# A nanobody against a bacterial hydroxymethylglutaryl-CoA reductase

The target was hydroxymethylglutaryl-CoA reductase from a Gemmatimonadota bacterium, possibly just one domain of it. The site lay mostly on beta strands, with a mix of hydrophobic and polar side chains. All structures and binding effects here were computed, and none was tested experimentally.

Target sequence: MEIDLALTADAATIDAAGKLNLLGVFDQISAARFPARHGRLTLVLRFTGGVADAGTHELTIKLMTPSGAELVAIRGELNVSPGRGSIQTGIRVPHVINMDGLVFQEAGVHTFEILVNDRHQATLPLTIAQQGPVS

Starting nanobody, numbered sequentially along the chain: QVQLQESGGGLVQAGGSLRLSCAASRSIPNFLSMNWYRQPPGMQRELVATIKRDGSIKYADSVKGRFTISRDRARNTVYLQMNSLKPEDTGVYYCNAEARLDNAGFSIFYWGQGTQVTVSS

Backbone model:
Amino acid sequence: MEIDLALTADAATIDAAGKLNLLGVFDQISAARFPARHGRLTLVLRFTGGVADAGTHELTIKLMTPSGAELVAIRGELNVSPGRGSIQTGIRVPHVINMDGLVFQEAGVHTFEILVNDRHQATLPLTIAQQGPVS
Amino acid sequence: QVQLQESGGGLVQAGGSLRLSCAASRSIPNFLSMNWYRQPPGMQRELVATIKRDGSIKYADSVKGRFTISRDRARNTVYLQMNSLKPEDTGVYYCNAEARLDNAGFSIFYWGQGTQVTVSS
């Protein structure tokens, strides 16, 4: 299984037809002071594979600080079944994870490290920028 | 926001005892378990003890009979009583809390900063 889409946004939905809707895609959060609390962070992933990848997969997501500390981790099972077009185009499954109230302790490039079945599949950077007292 | 803070680490002679504490800054919403991990020098972090919401407890084989995990729900604190300490127990001890993230079976894990335990011979 591979990941062909990884991003952060203000919101995301998956409609009844399986279409992914994204609102407010970003790759940077600005904060004047630390620690900085962010209200909602929506992580959007899309998994791809062949019909042989159908079944249960362990998903682990680690949010790593620039200093290398693990701020939080998310873990669960991803159940993948052959859906519409899976025989012709393989598996293509979006997944939306909402994280509320994350607290960032430092400015800099944070990374989401995404593992499927304990194997690293993607790294998604997220920049936490400090707004200086300029002007 | 949930923050975990460990305390009670230090230097102790082999055969001695220490009691580690892990205080949560607030009640943990959708709590599932509290865990103690340790990272020996130059090695990977390993699970030491678990206490689940229903009160069930598990230990790593290397600490069974010597370590006891307990929980004070009123203080949002978990303890690790470590008796008959050996030099092999040396490492940084981390508190970890597991909570339910959503109804789809995903969990979120919060980590503490760690506390150093050094057991001299």
């Amino acid at each position: 299984m591979e990941i062909d889409l990884a991003l952060t946004a203000d919101a995301a939905t998956i409609d009844a037809a399986g279409k992914l809707n994204l609102l407010g895609v970003f790759d940077q959060i600005s904060a004047a002071r630390f620690p900085a609390r962010h209200g909602r962070l929506t992580l959007v992933l899309r998994f791809t594979g062949g019909v042989a990848d159908a079944g249960t997969h362990e998903l682990t997501i680690k949010l790593m600080t620039p200093s290398g500390a693990e701020l939080v981790a998310i873990r669960g099972e991803l159940n993948v079944s052959p859906g519409r077009g899976s025989i012709q185009t393989g598996i293509r499954v979006p997944h939306v994870i909402n994280m509320d109230g994350l607290v960032f302790q430092e400015a800099g490039v944070h990374t989401f490290e995404i593992l499927v079945n304990d194997r690293h599949q993607a790294t998604l950077p997220l920049t936490i920028a400090q707004q200086g007292p300029v002007s | 926001q949930v923050q975990l803070q460990e305390s009670g680490g230090g230097l102790v002679q082999a055969g001695g005892s220490l009691r580690l504490s892990c205080a949560a800054s607030r009640s943990i919403p959708n709590f599932l378990s509290m865990n103690w991990y340790r990272q020996p020098p130059g090695m990977q972090r390993e699970l030491v003890a678990t206490i689940k919401r229903d009160g069930s407890i598990k230990y790593a084989d290397s600490v069974k009979g010597r370590f006891t995990i307990s929980r004070d729900r009123a203080r949002n604190t978990v303890y690790l009583q470590m008796n008959s300490l050996k030099p092999e127990d040396t490492g940084v001890y981390y508190c970890n809390a597991e909570a339910r993230l959503d109804n789809a079976g995903f969990s979120i894990f919060y980590w503490g900063q760690g506390t150093q335990v050094t057991v001299s011979s």

The nanobody's CDR3 ran alongside a target strand, making backbone hydrogen bonds to the target's A73 and R75. A script chose the substitutions, applying each trial to the current lead, initially the starting design.

## CDR3 along the target strand

Trial 1 was F106Y. The binder's F106 packed against the target's L59, I74, R75, G76, E77 and H95. As far as predicted binding went, the substitution was detrimental. No reliable pose emerged, but the added hydroxyl may have been hard to accommodate where a plain ring had fitted.

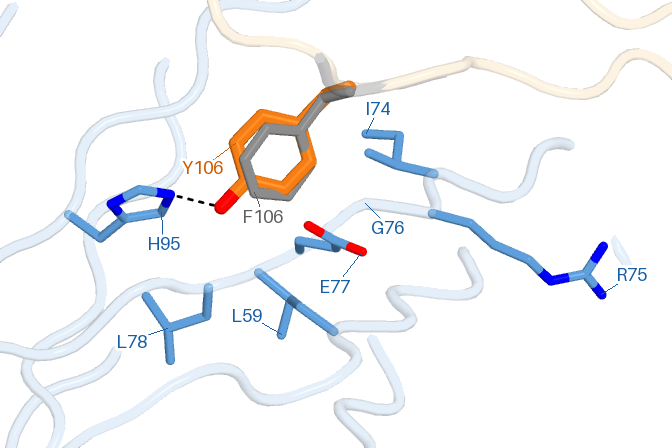
F106Y, with the old side chain in gray, the new one in orange, and target residues including L59, I74 to L78 and H95 in blue. Dashes in these pictures mark polar contacts in a single prediction; a bond that most other predictions lack is treated as absent in the text.

Trial 2 combined G105L and S107G. The binder's G105 grazed the target's R75 and G76, while S107 made the backbone bond to R75. The pair was very unfavorable for predicted binding, and the complex could not be modeled confidently. Leucine restricts a backbone that glycine leaves free, and a new glycine can loosen a strand, so either could have contributed.

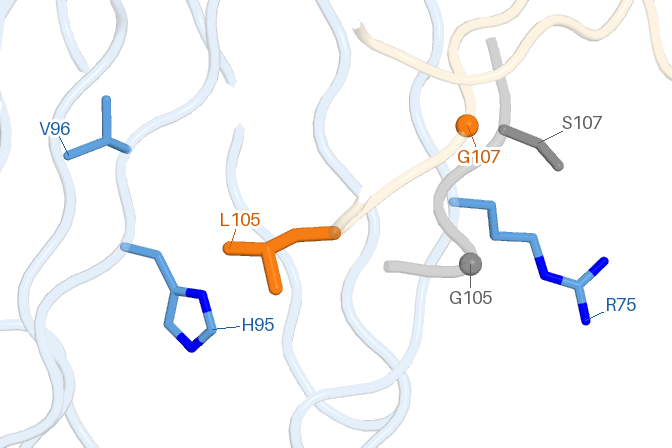
G105L and S107G near the target's R75, H95 and V96.

Trial 3 tried I108L, at a residue resting on the target's V72 and I74. By the model's reckoning, the variant was a weaker binder than the current lead, and its pose was uncertain. The two side chains are isomers, so isoleucine's shape or its greater preference for strands probably mattered.

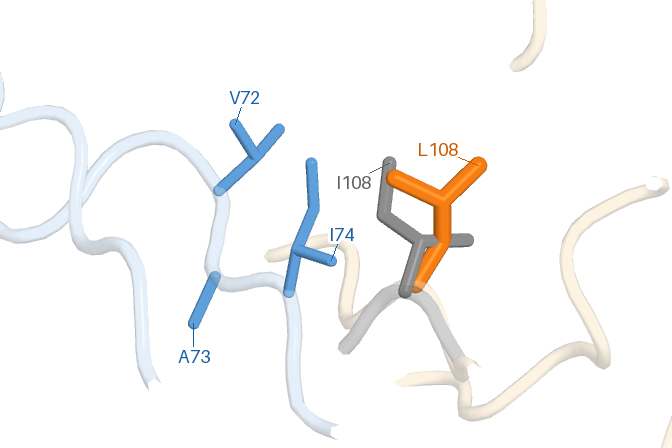
I108L beside the target's V72, A73 and I74.

Trial 4 paired I108Y with F109W. The binder's I108 covered the target's V72 and I74, and F109 packed on A73 and R75 while bonding to the A73 backbone. For predicted binding, this was highly detrimental. No dependable pose was found. Two enlarged side chains may have crowded the strand pairing, though their effects could not be separated.

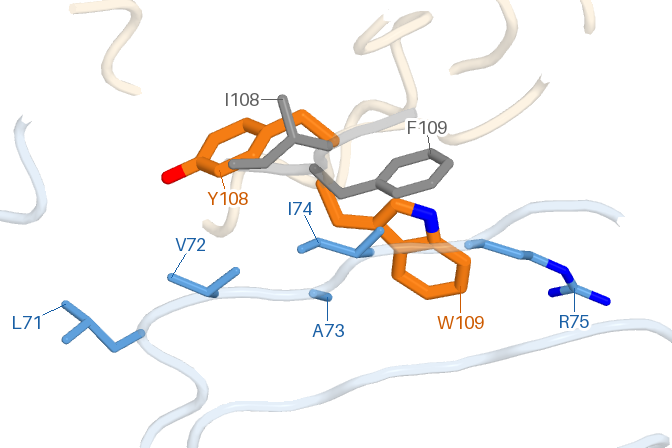
I108Y and F109W along target residues L71 to R75.

Trial 5 was Y110N, replacing a tyrosine that only brushed the target's V72. The substitution was favorable for predicted binding and joined the current lead. N110 lightly touched the target's L71 and V72. Meanwhile, the binder's Q1 gained hydrogen bonds to the backbone of the target's D100 and packed on its L102. Removing the ring may have let the nanobody's N-terminus settle closer.

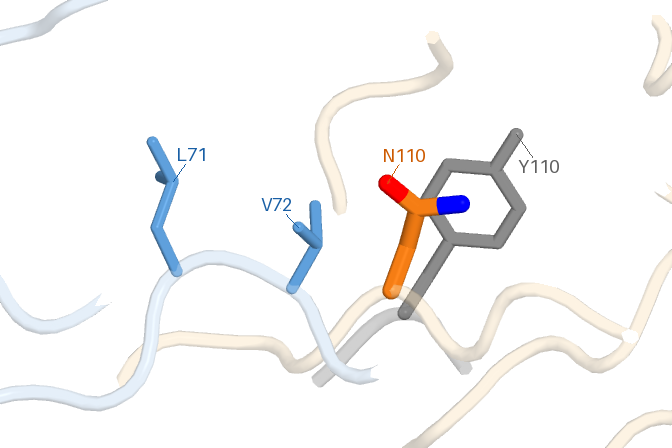
Y110N next to the target's L71 and V72.

Trial 6 tested F106V. In the current lead, F106 touched the target's L59, R75, G76, E77 and H95. The model rated this variant a much weaker binder and could not place it reliably. Valine was probably too short to span that patch. Together with the tyrosine result, this suggested a need for a large, wholly nonpolar side chain.

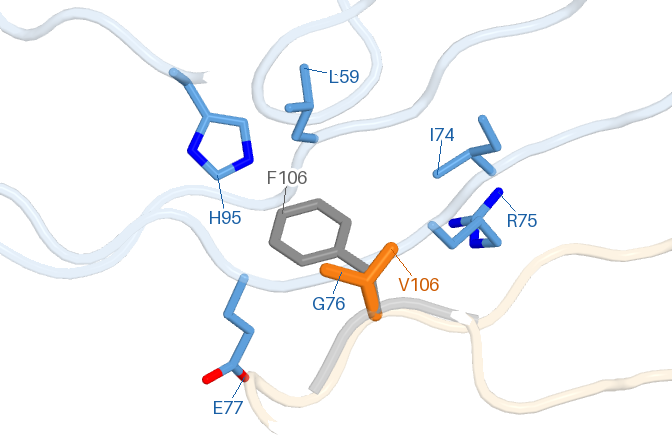
F106V laid onto the earlier design's pose, with the target's L59, I74 to E77 and H95.

## The CDR3 strand and the nearby N-terminus

Trial 7 introduced F109S, where the ring lay on the target's A73 and R75 and the backbone bonded to A73. In terms of predicted binding, it was highly beneficial, and it was carried forward with Y110N. Serine kept the backbone bond but gave up the packing. The binder's Q1 traded its bonds to the target's D100 for one to the target's V103 backbone, and packed on V72 and V103 there. The ring's contacts were apparently dispensable, and a small residue may have let the strands sit together better.

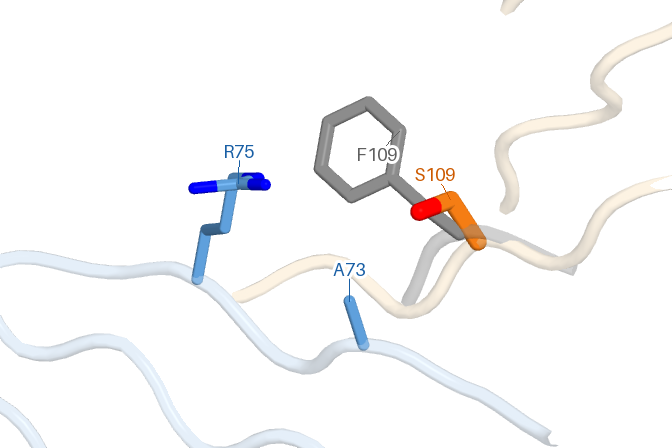
F109S opposite the target's A73 and R75.

Trial 8 was S109N, at a serine whose only contact was the backbone bond to the target's A73. This was strongly unfavorable for computed binding. The bond survived, but the binder's Q1 lost its hold on the target's V72 and V103 and bonded to the D100 backbone again. Polarity alone thus seemed insufficient. Asparagine is larger than serine and generally less suited to strands.

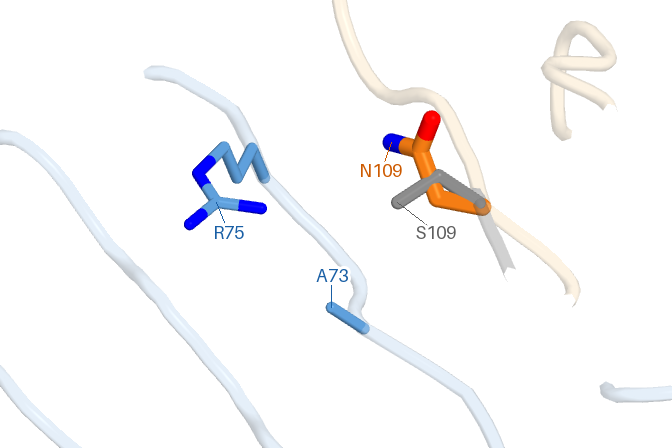
S109N with the target's A73 and R75.

Trial 9 combined S107R and I108D. The binder's S107 paired with the backbone of the target's R75, and I108 packed on V72 and I74. The variant was predicted to bind far more weakly than the current lead, with no trustworthy pose. An arginine near the target's R75 could be repelled, and an aspartate is costly to bury against hydrophobic residues. Either might explain the result.

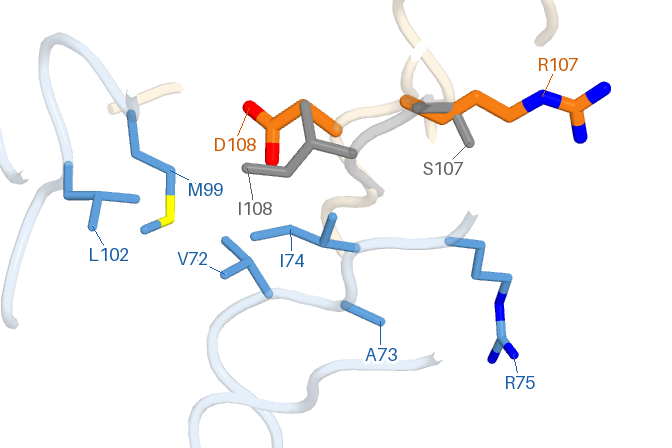
S107R and I108D laid onto the earlier design's pose, with the target's V72 to R75, M99 and L102.

Trial 10 tried S107T, again at the serine bonded to the target's R75 backbone. As far as modeled binding went, it was very detrimental. That bond remained, and the binder's W111 and Q113 gained hydrogen bonds to the target's L71 backbone and Q105, respectively. However, the binder's Q1 lost its contacts with the target's V72 and V103. One extra methyl group may have shifted the nanobody, and the new bonds apparently did not compensate.

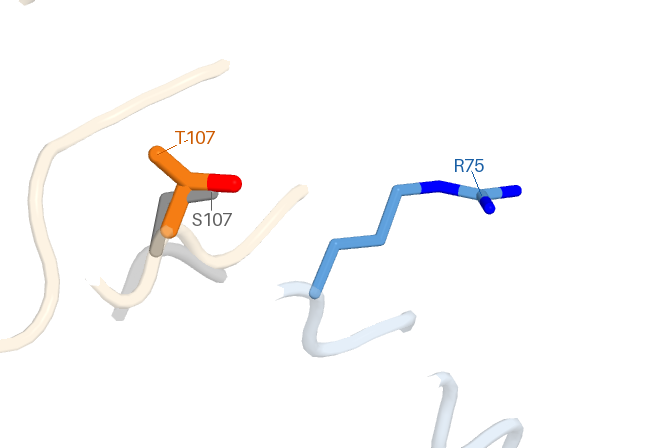
S107T beside the target's R75.

Trial 11 was N110L, at an asparagine that by then packed on the target's V72. It was highly unfavorable for predicted binding, and the pose was unresolved. Since asparagine had outperformed both tyrosine and leucine, the position seemed to prefer a compact polar residue despite its hydrophobic neighbor.

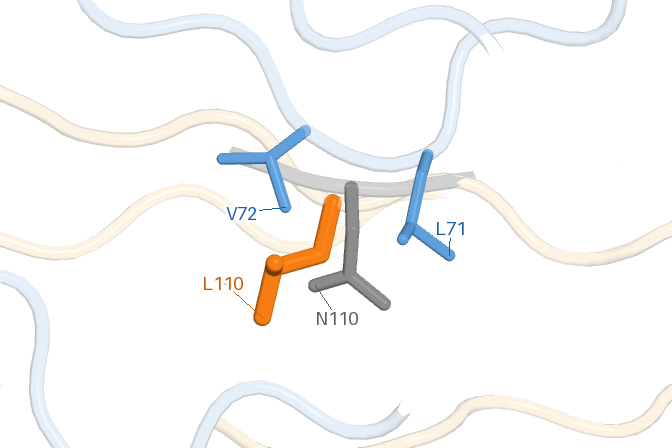
N110L near the target's L71 and V72.

## CDR2 and the CDR3 loop

Trial 12 paired R53N in CDR2 with E98V in CDR3. Neither original residue touched the target consistently. By the model's estimate, the variant was a stronger binder than the current lead, and both substitutions were kept. Neither new residue made steady contact either, so the contacts did not explain the gain. An indirect effect on loop shape was possible, but neither substitution could be credited alone.

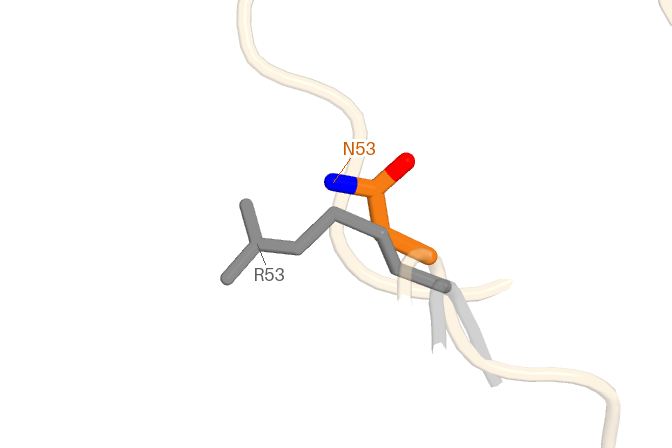
R53N, with no target residue close enough to be drawn.

Trial 13 tested G105F, at the glycine that skimmed the target's R75 and G76. For predicted binding, it was detrimental. The new ring only grazed the target's R75, G76 and E77. The binder's F106 exchanged contact with E77 for I74, and its N103 lost a hydrogen bond to the target's V96 backbone. Glycine probably allowed a loop shape that bulky residues disturbed, which would also fit trial 2.

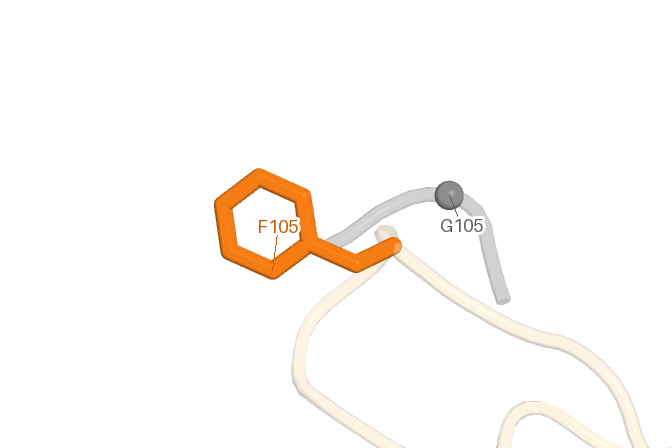
G105F, shown without target residues because none is close enough to be drawn.

Trial 14 was S107F, at the backbone partner of the target's R75. It was unfavorable for computed binding. The bond persisted and the ring added no contacts, leaving the loss unexplained. Size alone was unlikely to be the cause, since the smaller threonine had carried a larger penalty.

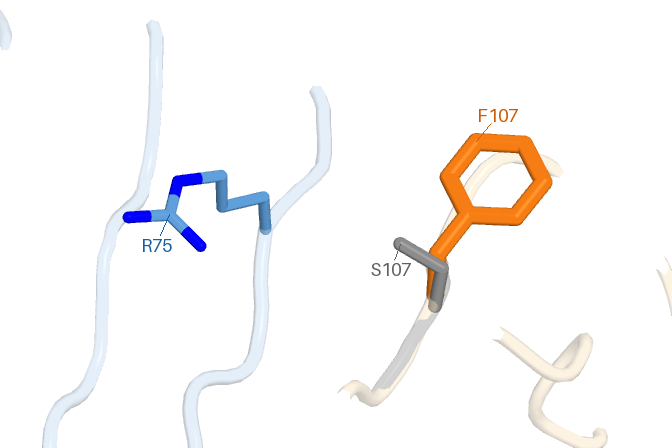
S107F next to the target's R75.

Trial 15 combined L101G and F106Y. The binder's L101 packed on the target's I74, and F106 on L59, R75, G76, E77, H95 and I97. The model judged the variant a far weaker binder than the current lead. Glycine lost the I74 contact, while Y106 packed on I74 and hydrogen-bonded to H95 and the E77 backbone. The binder's N103 switched its bond from the target's V96 backbone to that of N98, and the binder's D102 approached the like-charged D100 of the target. Lost packing and repulsion may have outweighed the new bonds, though tyrosine had also fared poorly alone.

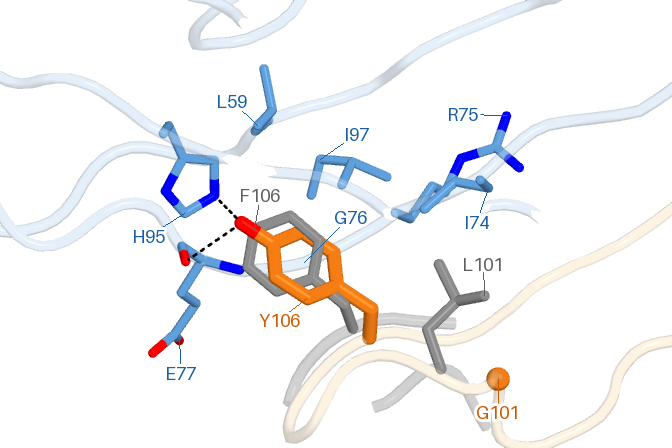
L101G and F106Y, with the target's L59, I74 to E77, H95 and I97.

## What the target wanted from a binder

The best design came from trial 12 and carried R53N, E98V, F109S and Y110N. It was predicted to bind far better than the start, with a confidently modeled interface.

Final sequence: QVQLQESGGGLVQAGGSLRLSCAASRSIPNFLSMNWYRQPPGMQRELVATIKNDGSIKYADSVKGRFTISRDRARNTVYLQMNSLKPEDTGVYYCNAVARLDNAGFSISNWGQGTQVTVSS

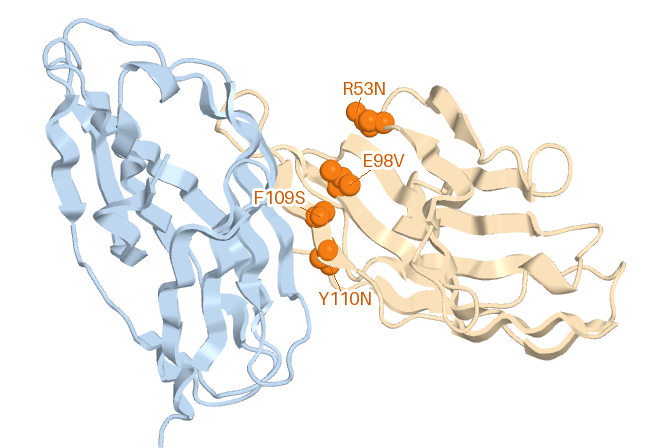
The final complex, with the target in pale blue, the binder in pale orange and the side chains that differ from the start as orange spheres.

The predictions favored a CDR3 paired with the target strand, with serines at binder positions 107 and 109 making backbone bonds to the target's R75 and A73. Packing came from phenylalanine at 106, on the patch around the target's L59 and H95, and isoleucine at 108, on V72 and I74. The binder's L101 also covered I74, though it was never varied alone. Glycine was preferred at 105 and asparagine at 110, and N53 and V98 helped as a pair.

Around that core, the binder's Q1 held the target's G101 and V103 through hydrogen bonds, while its Q3, N103 and W111 bonded to the target's Q105, V96 backbone and E70, respectively.

The predictions argued against bulk at 105 or 109, large hydrophobic residues at 110, and even conservative swaps at 106, 107 and 108. They also discouraged chasing extra hydrogen bonds at the expense of existing packing, especially that of the binder's Q1 on the target's V72 and V103.